User: How does this starting design, a 70-residue minibinder, sit on its target, a bacterial CoA-binding domain-containing protein?

Target: MTEVVAIIGASEKPDRYANKGMHALQKHGHEVVLVNPFKKEVEGQTCLHSVVDYNEKIDTVTLYVNPKRFQDHIQDVIKAEPKRVIMNPGTENDEHQQVLEDARITVLRACTLVLLSTNQF

Starting design: DEEEDDDEESLKFFKTYLRQLIKDMIRVAEELESGKISKSEAREEMRKLIKQLIATLKMYREWLEKKRAQ

Modelled complex:
Amino acid sequence: MTEVVAIIGASEKPDRYANKGMHALQKHGHEVVLVNPFKKEVEGQTCLHSVVDYNEKIDTVTLYVNPKRFQDHIQDVIKAEPKRVIMNPGTENDEHQQVLEDARITVLRACTLVLLSTNQF
Amino acid sequence: DEEEDDDEESLKFFKTYLRQLIKDMIRVAEELESGKISKSEAREEMRKLIKQLIATLKMYREWLEKKRAQ
């Protein structure tokens, strides 16, 4: 099943997991929404400042920013009402998880790349 | 964003995710032992976790080989 997946922390650097994640999501047929307030675009695709700048439903938000950076996004993520948030390794935070779950958003501590490669996304 | 930070980030990634997978495997075993899930449910959950573990270890091996070639 294809989803609309927002990447918070989109990166043009091919060695970064956010970039590898973007390509893997696209390879698996997902629509990718790039979010990075410090970039105008990545590989010709526009980066949005926030998830709320996307005008349609977002199914999954996958995090590639540390918790300090995510603090600036979390209220917008709640407003966007995704089905789930994936906290990739290095982005985990107990307080953020509780806030998201209180807003009825499922939180998964997992690696997007590994979920995709094992057909468990 | 620095080169040293990138290597440190990669090692943290593998260590963190391997730890999470082990934690999940322990949880499945505990739920089976307490009767919260069936044997077939535990088998399926463990199969999924083992596939993720294998994928993670392959990524780690590739990362190590890449570092040695530098």

Expert: It uses two helices. From the first, binder F13, T16 and Y17 rest around target P89, while binder D1 and D6 form salt bridges with target R16. From the second, binder K48, K51 and Q52 cover target V114, T118 and Q120. All structures and binding effects here are predicted, not measured.

User: What does E4->L + K15->R do to the binder?

Expert: Neither original residue holds a target contact. Predicted binding is essentially unchanged, so the starting design remains the parent. The replacements also stay clear of the target.

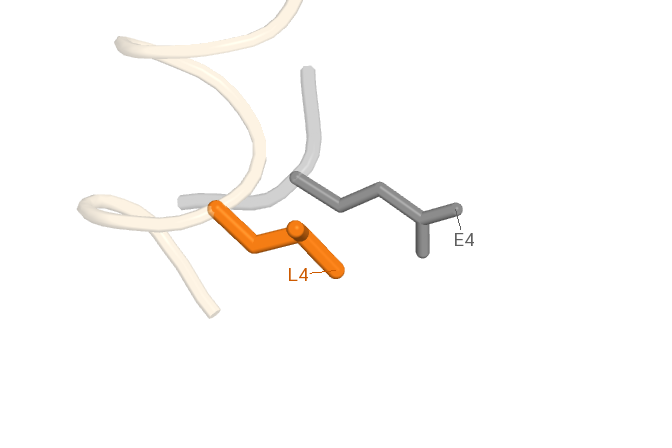
E4->L, with no target residue near enough to draw; close-ups show old side chains gray, new ones orange and target residues blue. In every panel, a dashed line is a polar contact in that particular model; only those that persist from model to model count as bonds in the text.

User: And S10->A + Q52->I?

Expert: S10 grazes target Y17; Q52 lies against target V114 and Q120, hydrogen-bonding to the latter. This mutant is predicted to impair binding. A10 still grazes, and binder Y17 gains a hydrogen bond to the target's C111 backbone. I52 keeps the packing but cannot hydrogen-bond to Q120, a plausible cost.

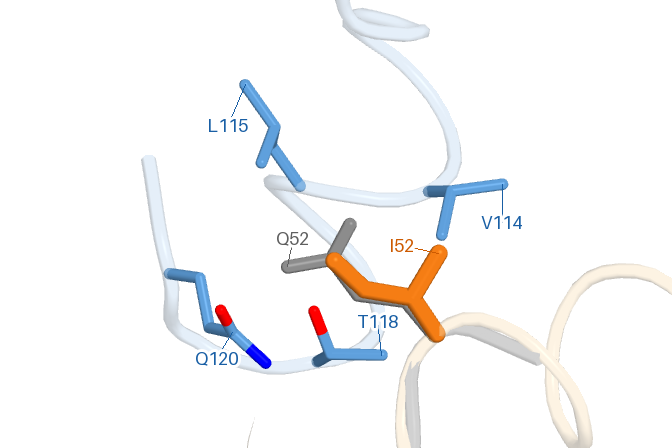
Q52->I beside target V114, L115, T118 and Q120.

User: What about T56->A?

Expert: T56 just brushes target V114. By the model, the mutant is more likely to bind, and it becomes the parent. A56 touches just as lightly, but binder A55 now settles against V114, suggesting that a smaller side chain lets the helix seat better.

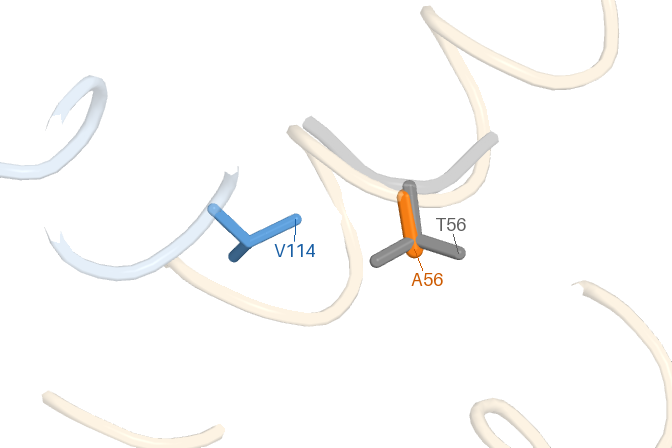
T56->A beside target V114.

User: How does K48->L fare?

Expert: K48 meets target Q120 through packing and a backbone hydrogen bond. The model finds binding about equally likely. L48 keeps both contacts, so neither seems to need lysine's charge.

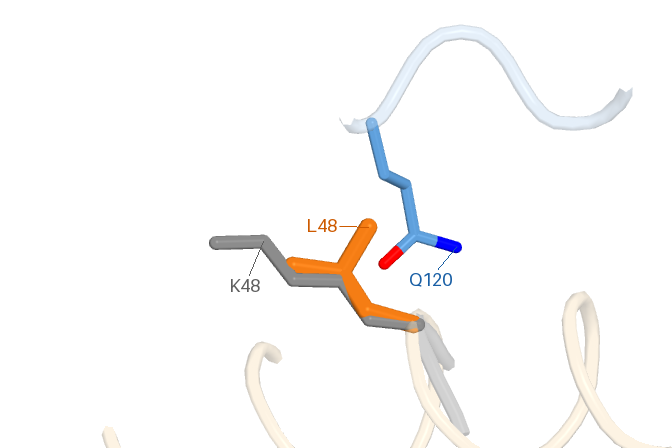
K48->L beside target Q120.

User: And D1->E?

Expert: In this parent, D1 only skims target R16. Predicted binding holds level. E1 has no stable contact, but there is apparently little to lose.

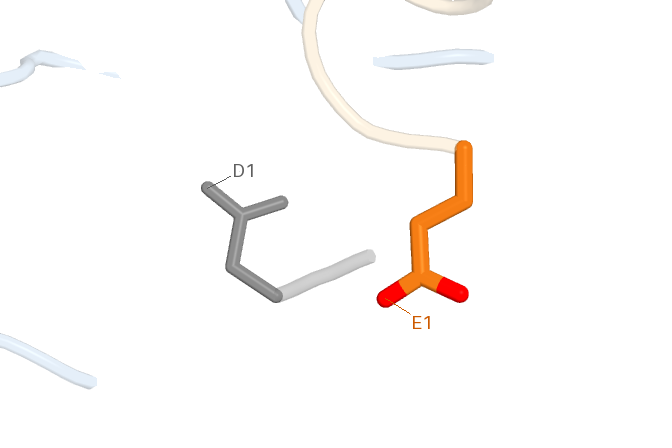
D1->E, with the old binder laid onto the new pose and no target residue near enough to draw.

User: What happens with K66->R?

Expert: K66 forms a salt bridge with target D15. The edit is predicted to leave binding much the same. R66 loses the bridge and sits near the target's positive K20, so the contacts don't explain the tolerance.

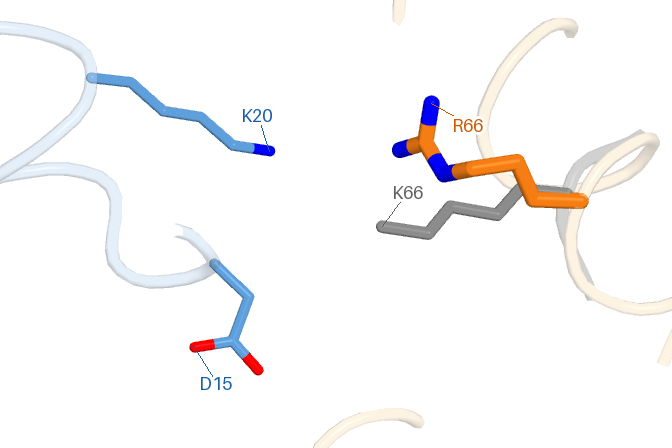
K66->R with target D15 and K20.

User: And K48->R + K51->A?

Expert: K48 holds target Q120, and K51 leans on target T118. Modelled binding hardly moves. R48 preserves the packing and backbone bond, while A51 only grazes T118 and Q120, suggesting that the long side chain at 51 is dispensable.

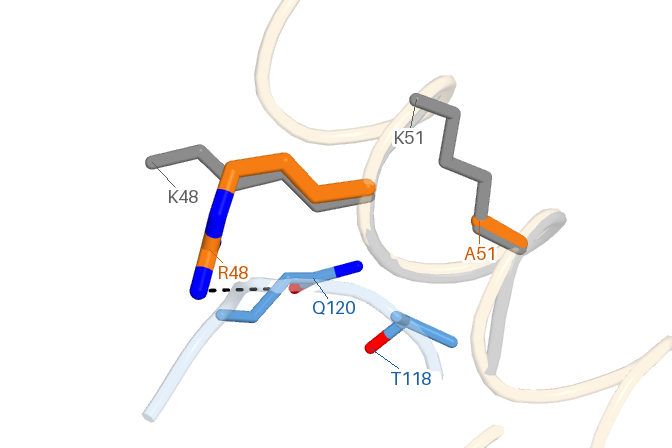
K48->R + K51->A beside target T118 and Q120.

User: What about D6->H + M59->Y?

Expert: Here D6 lies near the like-charged target D15, and M59 brushes target Y17, L113 and V114. The mutant is less likely to bind, by the model. H6 makes no lasting contact, while Y59 presses against L113 and V114. The ring may be too bulky or the acid may be missed; the contacts don't settle it.

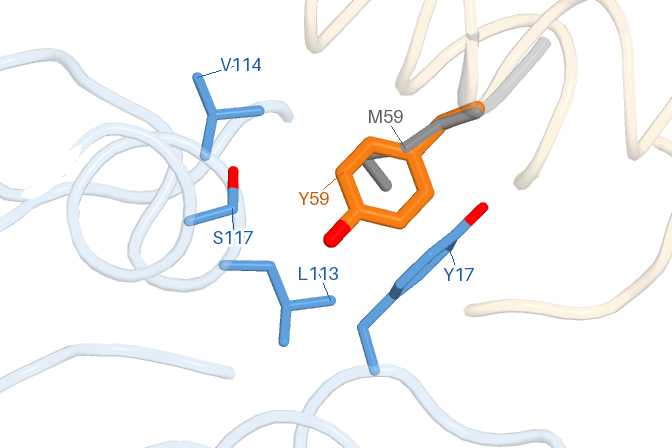
M59->Y among target Y17, L113, V114 and S117.

User: How does A56->E do?

Expert: A56 lightly touches target V114. This edit is predicted to impair binding severely, and the binder cannot be placed reliably. A larger, charged side chain probably fits poorly against that hydrophobic valine.

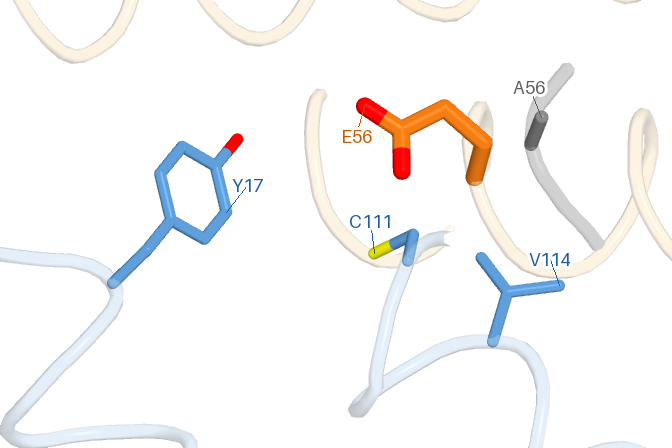
A56->E with target Y17, C111 and V114.

User: And K51->R + Q52->N?

Expert: K51 rests on target T118, and Q52 spans target V114 and Q120. By the model, binding becomes less likely. R51 retains T118, and N52 keeps V114 and the Q120 hydrogen bond. However, N52 no longer packs against Q120, and binder K48 loses its backbone bond there. Asparagine may be too short, despite new packing by binder S10 and M59.

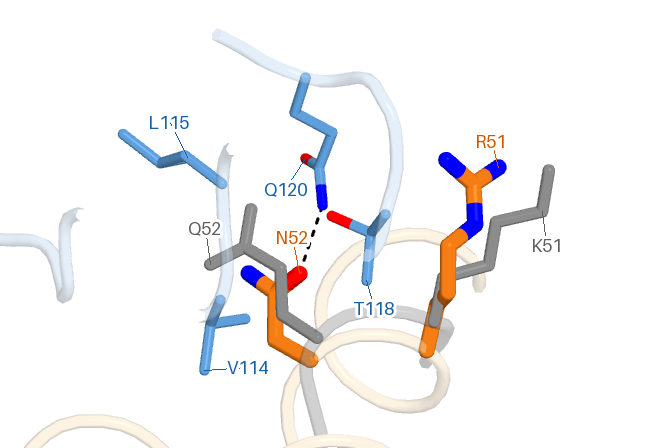
K51->R + Q52->N beside target V114, L115, T118 and Q120.

User: What does E3->G + Y17->G do?

Expert: E3 skims target K13 and R16, while binder Y17 lies across target P89, A110, C111 and V114. The pair is predicted to improve binding and joins A56 in the parent. G3 has no steady contact, and G17 scarcely reaches P89. Binder S10 now hydrogen-bonds to target Y17, binder F14 packs against that ring, and binder M59 meets target L113, though binder A55 leaves V114. Removing the bulky tyrosine may let the helices resettle, but neither edit is tested alone.

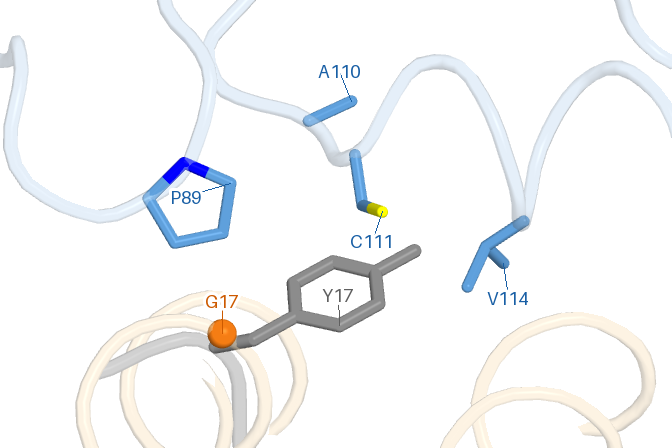
Binder Y17->G with target P89, A110, C111 and V114.

User: And K48->Y + Q52->H?

Expert: Both original residues pack and hydrogen-bond at target Q120, and Q52 also meets target V114. The model makes this mutant far less likely to bind. No trustworthy arrangement emerges, so crowding by the two rings is only a guess.

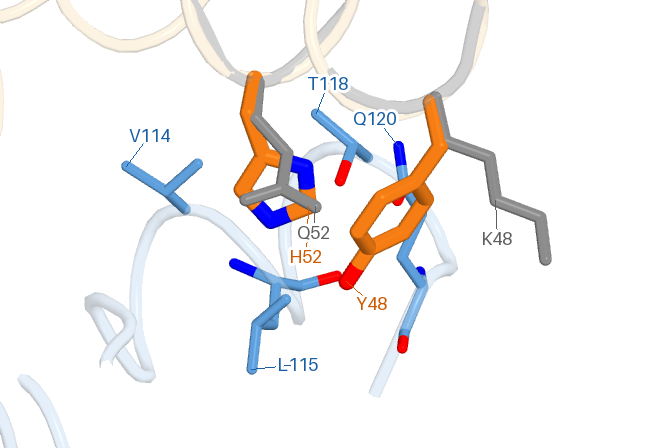
K48->Y + Q52->H laid onto the parent's pose, with target V114, L115, T118 and Q120.

User: What about S10->D + Y60->F?

Expert: S10 hydrogen-bonds to target Y17, while Y60 has no regular partner. Predicted binding is about the same, and the parent stays. D10 merely brushes target R16 and Y17, and F60 remains unengaged, so the serine's bond appears nonessential.

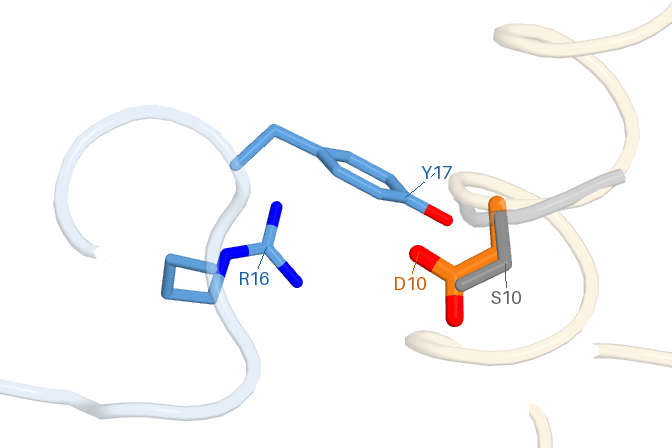
S10->D beside target R16 and Y17.

User: How does F14->H + Q52->R fare?

Expert: F14 rests against target Y17, and Q52 against target V114 and Q120. This mutant is more likely to bind, by the model, and both edits carry forward. H14 keeps the packing and hydrogen-bonds to target Y17, as binder S10 loses its bond. R52 retains glutamine's contacts, including the hydrogen bond, and also reaches target L115 and T118. Each combines packing with a polar group, so either could supply the gain.

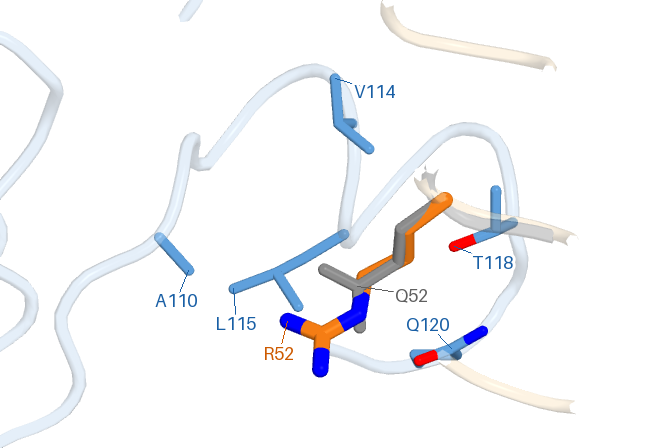
Q52->R among target A110, V114, L115, T118 and Q120.

User: And D1->E + H14->R?

Expert: D1 now forms salt bridges with target K13 and R16, and H14 packs and hydrogen-bonds at target Y17. The pair is predicted to impair binding greatly. E1 loses both bridges, while R14 keeps the hydrogen bond without the packing. D1->E is neutral in the earlier parent, which points toward R14, but D1 has more to lose here, so both may matter.

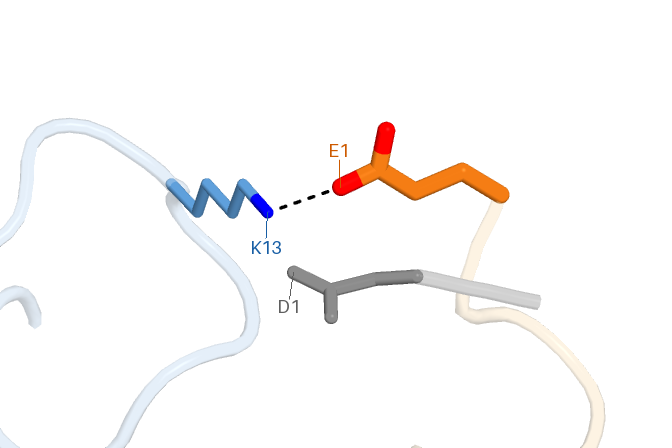
D1->E near target K13, with the old binder laid onto the new pose.

User: What happens with R52->L + A56->V?

Expert: R52 covers target V114, L115, T118 and Q120, and A56 grazes V114. Binding is much less likely, by the model. L52 keeps the packing without the Q120 hydrogen bond. Binder V56 and A55 press on V114, while binder S10 and M59 lose their packing on target Y17 and L113. Both the missing bond and extra bulk at 56 could contribute.

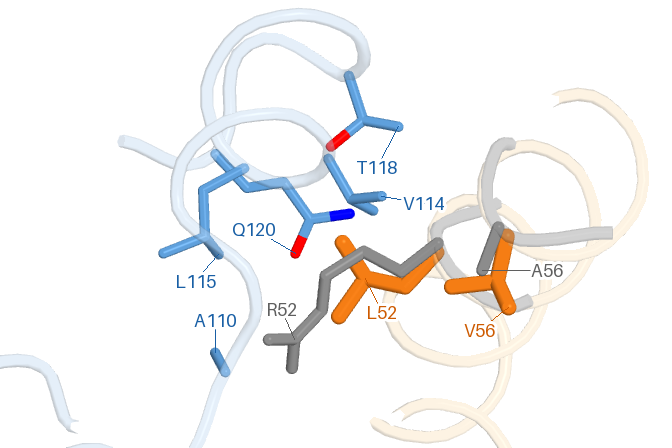
R52->L + A56->V among target A110, V114, L115, T118 and Q120.

User: Which design comes out best?

Expert: The one carrying E3->G + F14->H + Y17->G + Q52->R + T56->A. By the model, it is far more likely to bind than the start, and its interface is confidently predicted.

Final design: DEGEDDDEESLKFHKTGLRQLIKDMIRVAEELESGKISKSEAREEMRKLIKRLIAALKMYREWLEKKRAQ

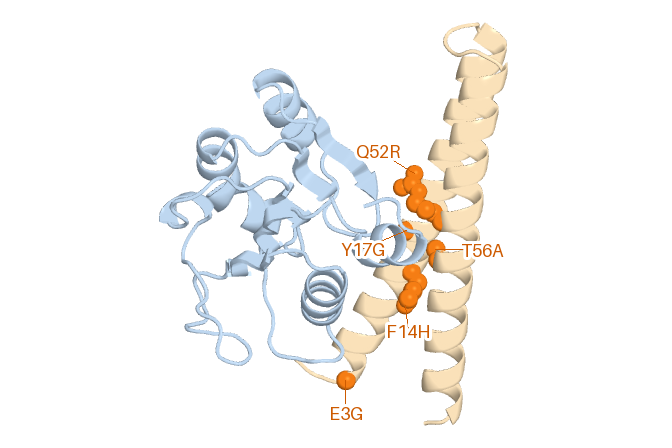
The final complex, with the target pale blue, the binder pale orange and side chains changed from the start as orange spheres.

User: What does this target want from a binder?

Expert: The predictions favor rings against target Y17: binder F13, which also meets target P89 and C111, and H14, which adds a hydrogen bond. Acidic binder D1, D6 and E9 pair with target R16, and D1 also with target K13. At binder 52, they favor a long side chain with a polar tip that crosses target V114, L115 and T118 and bonds to Q120. Binder M59 supplies flexible hydrophobic packing on target L113, while binder 48 holds Q120 as lysine, leucine or arginine.

Small residues are favored at binder 56 and probably 17. The predictions argue against bulk or negative charge at 56 and, less certainly because those edits come paired, against short, ring-shaped or purely hydrophobic residues at 52, arginine at 14 and tyrosine at 59.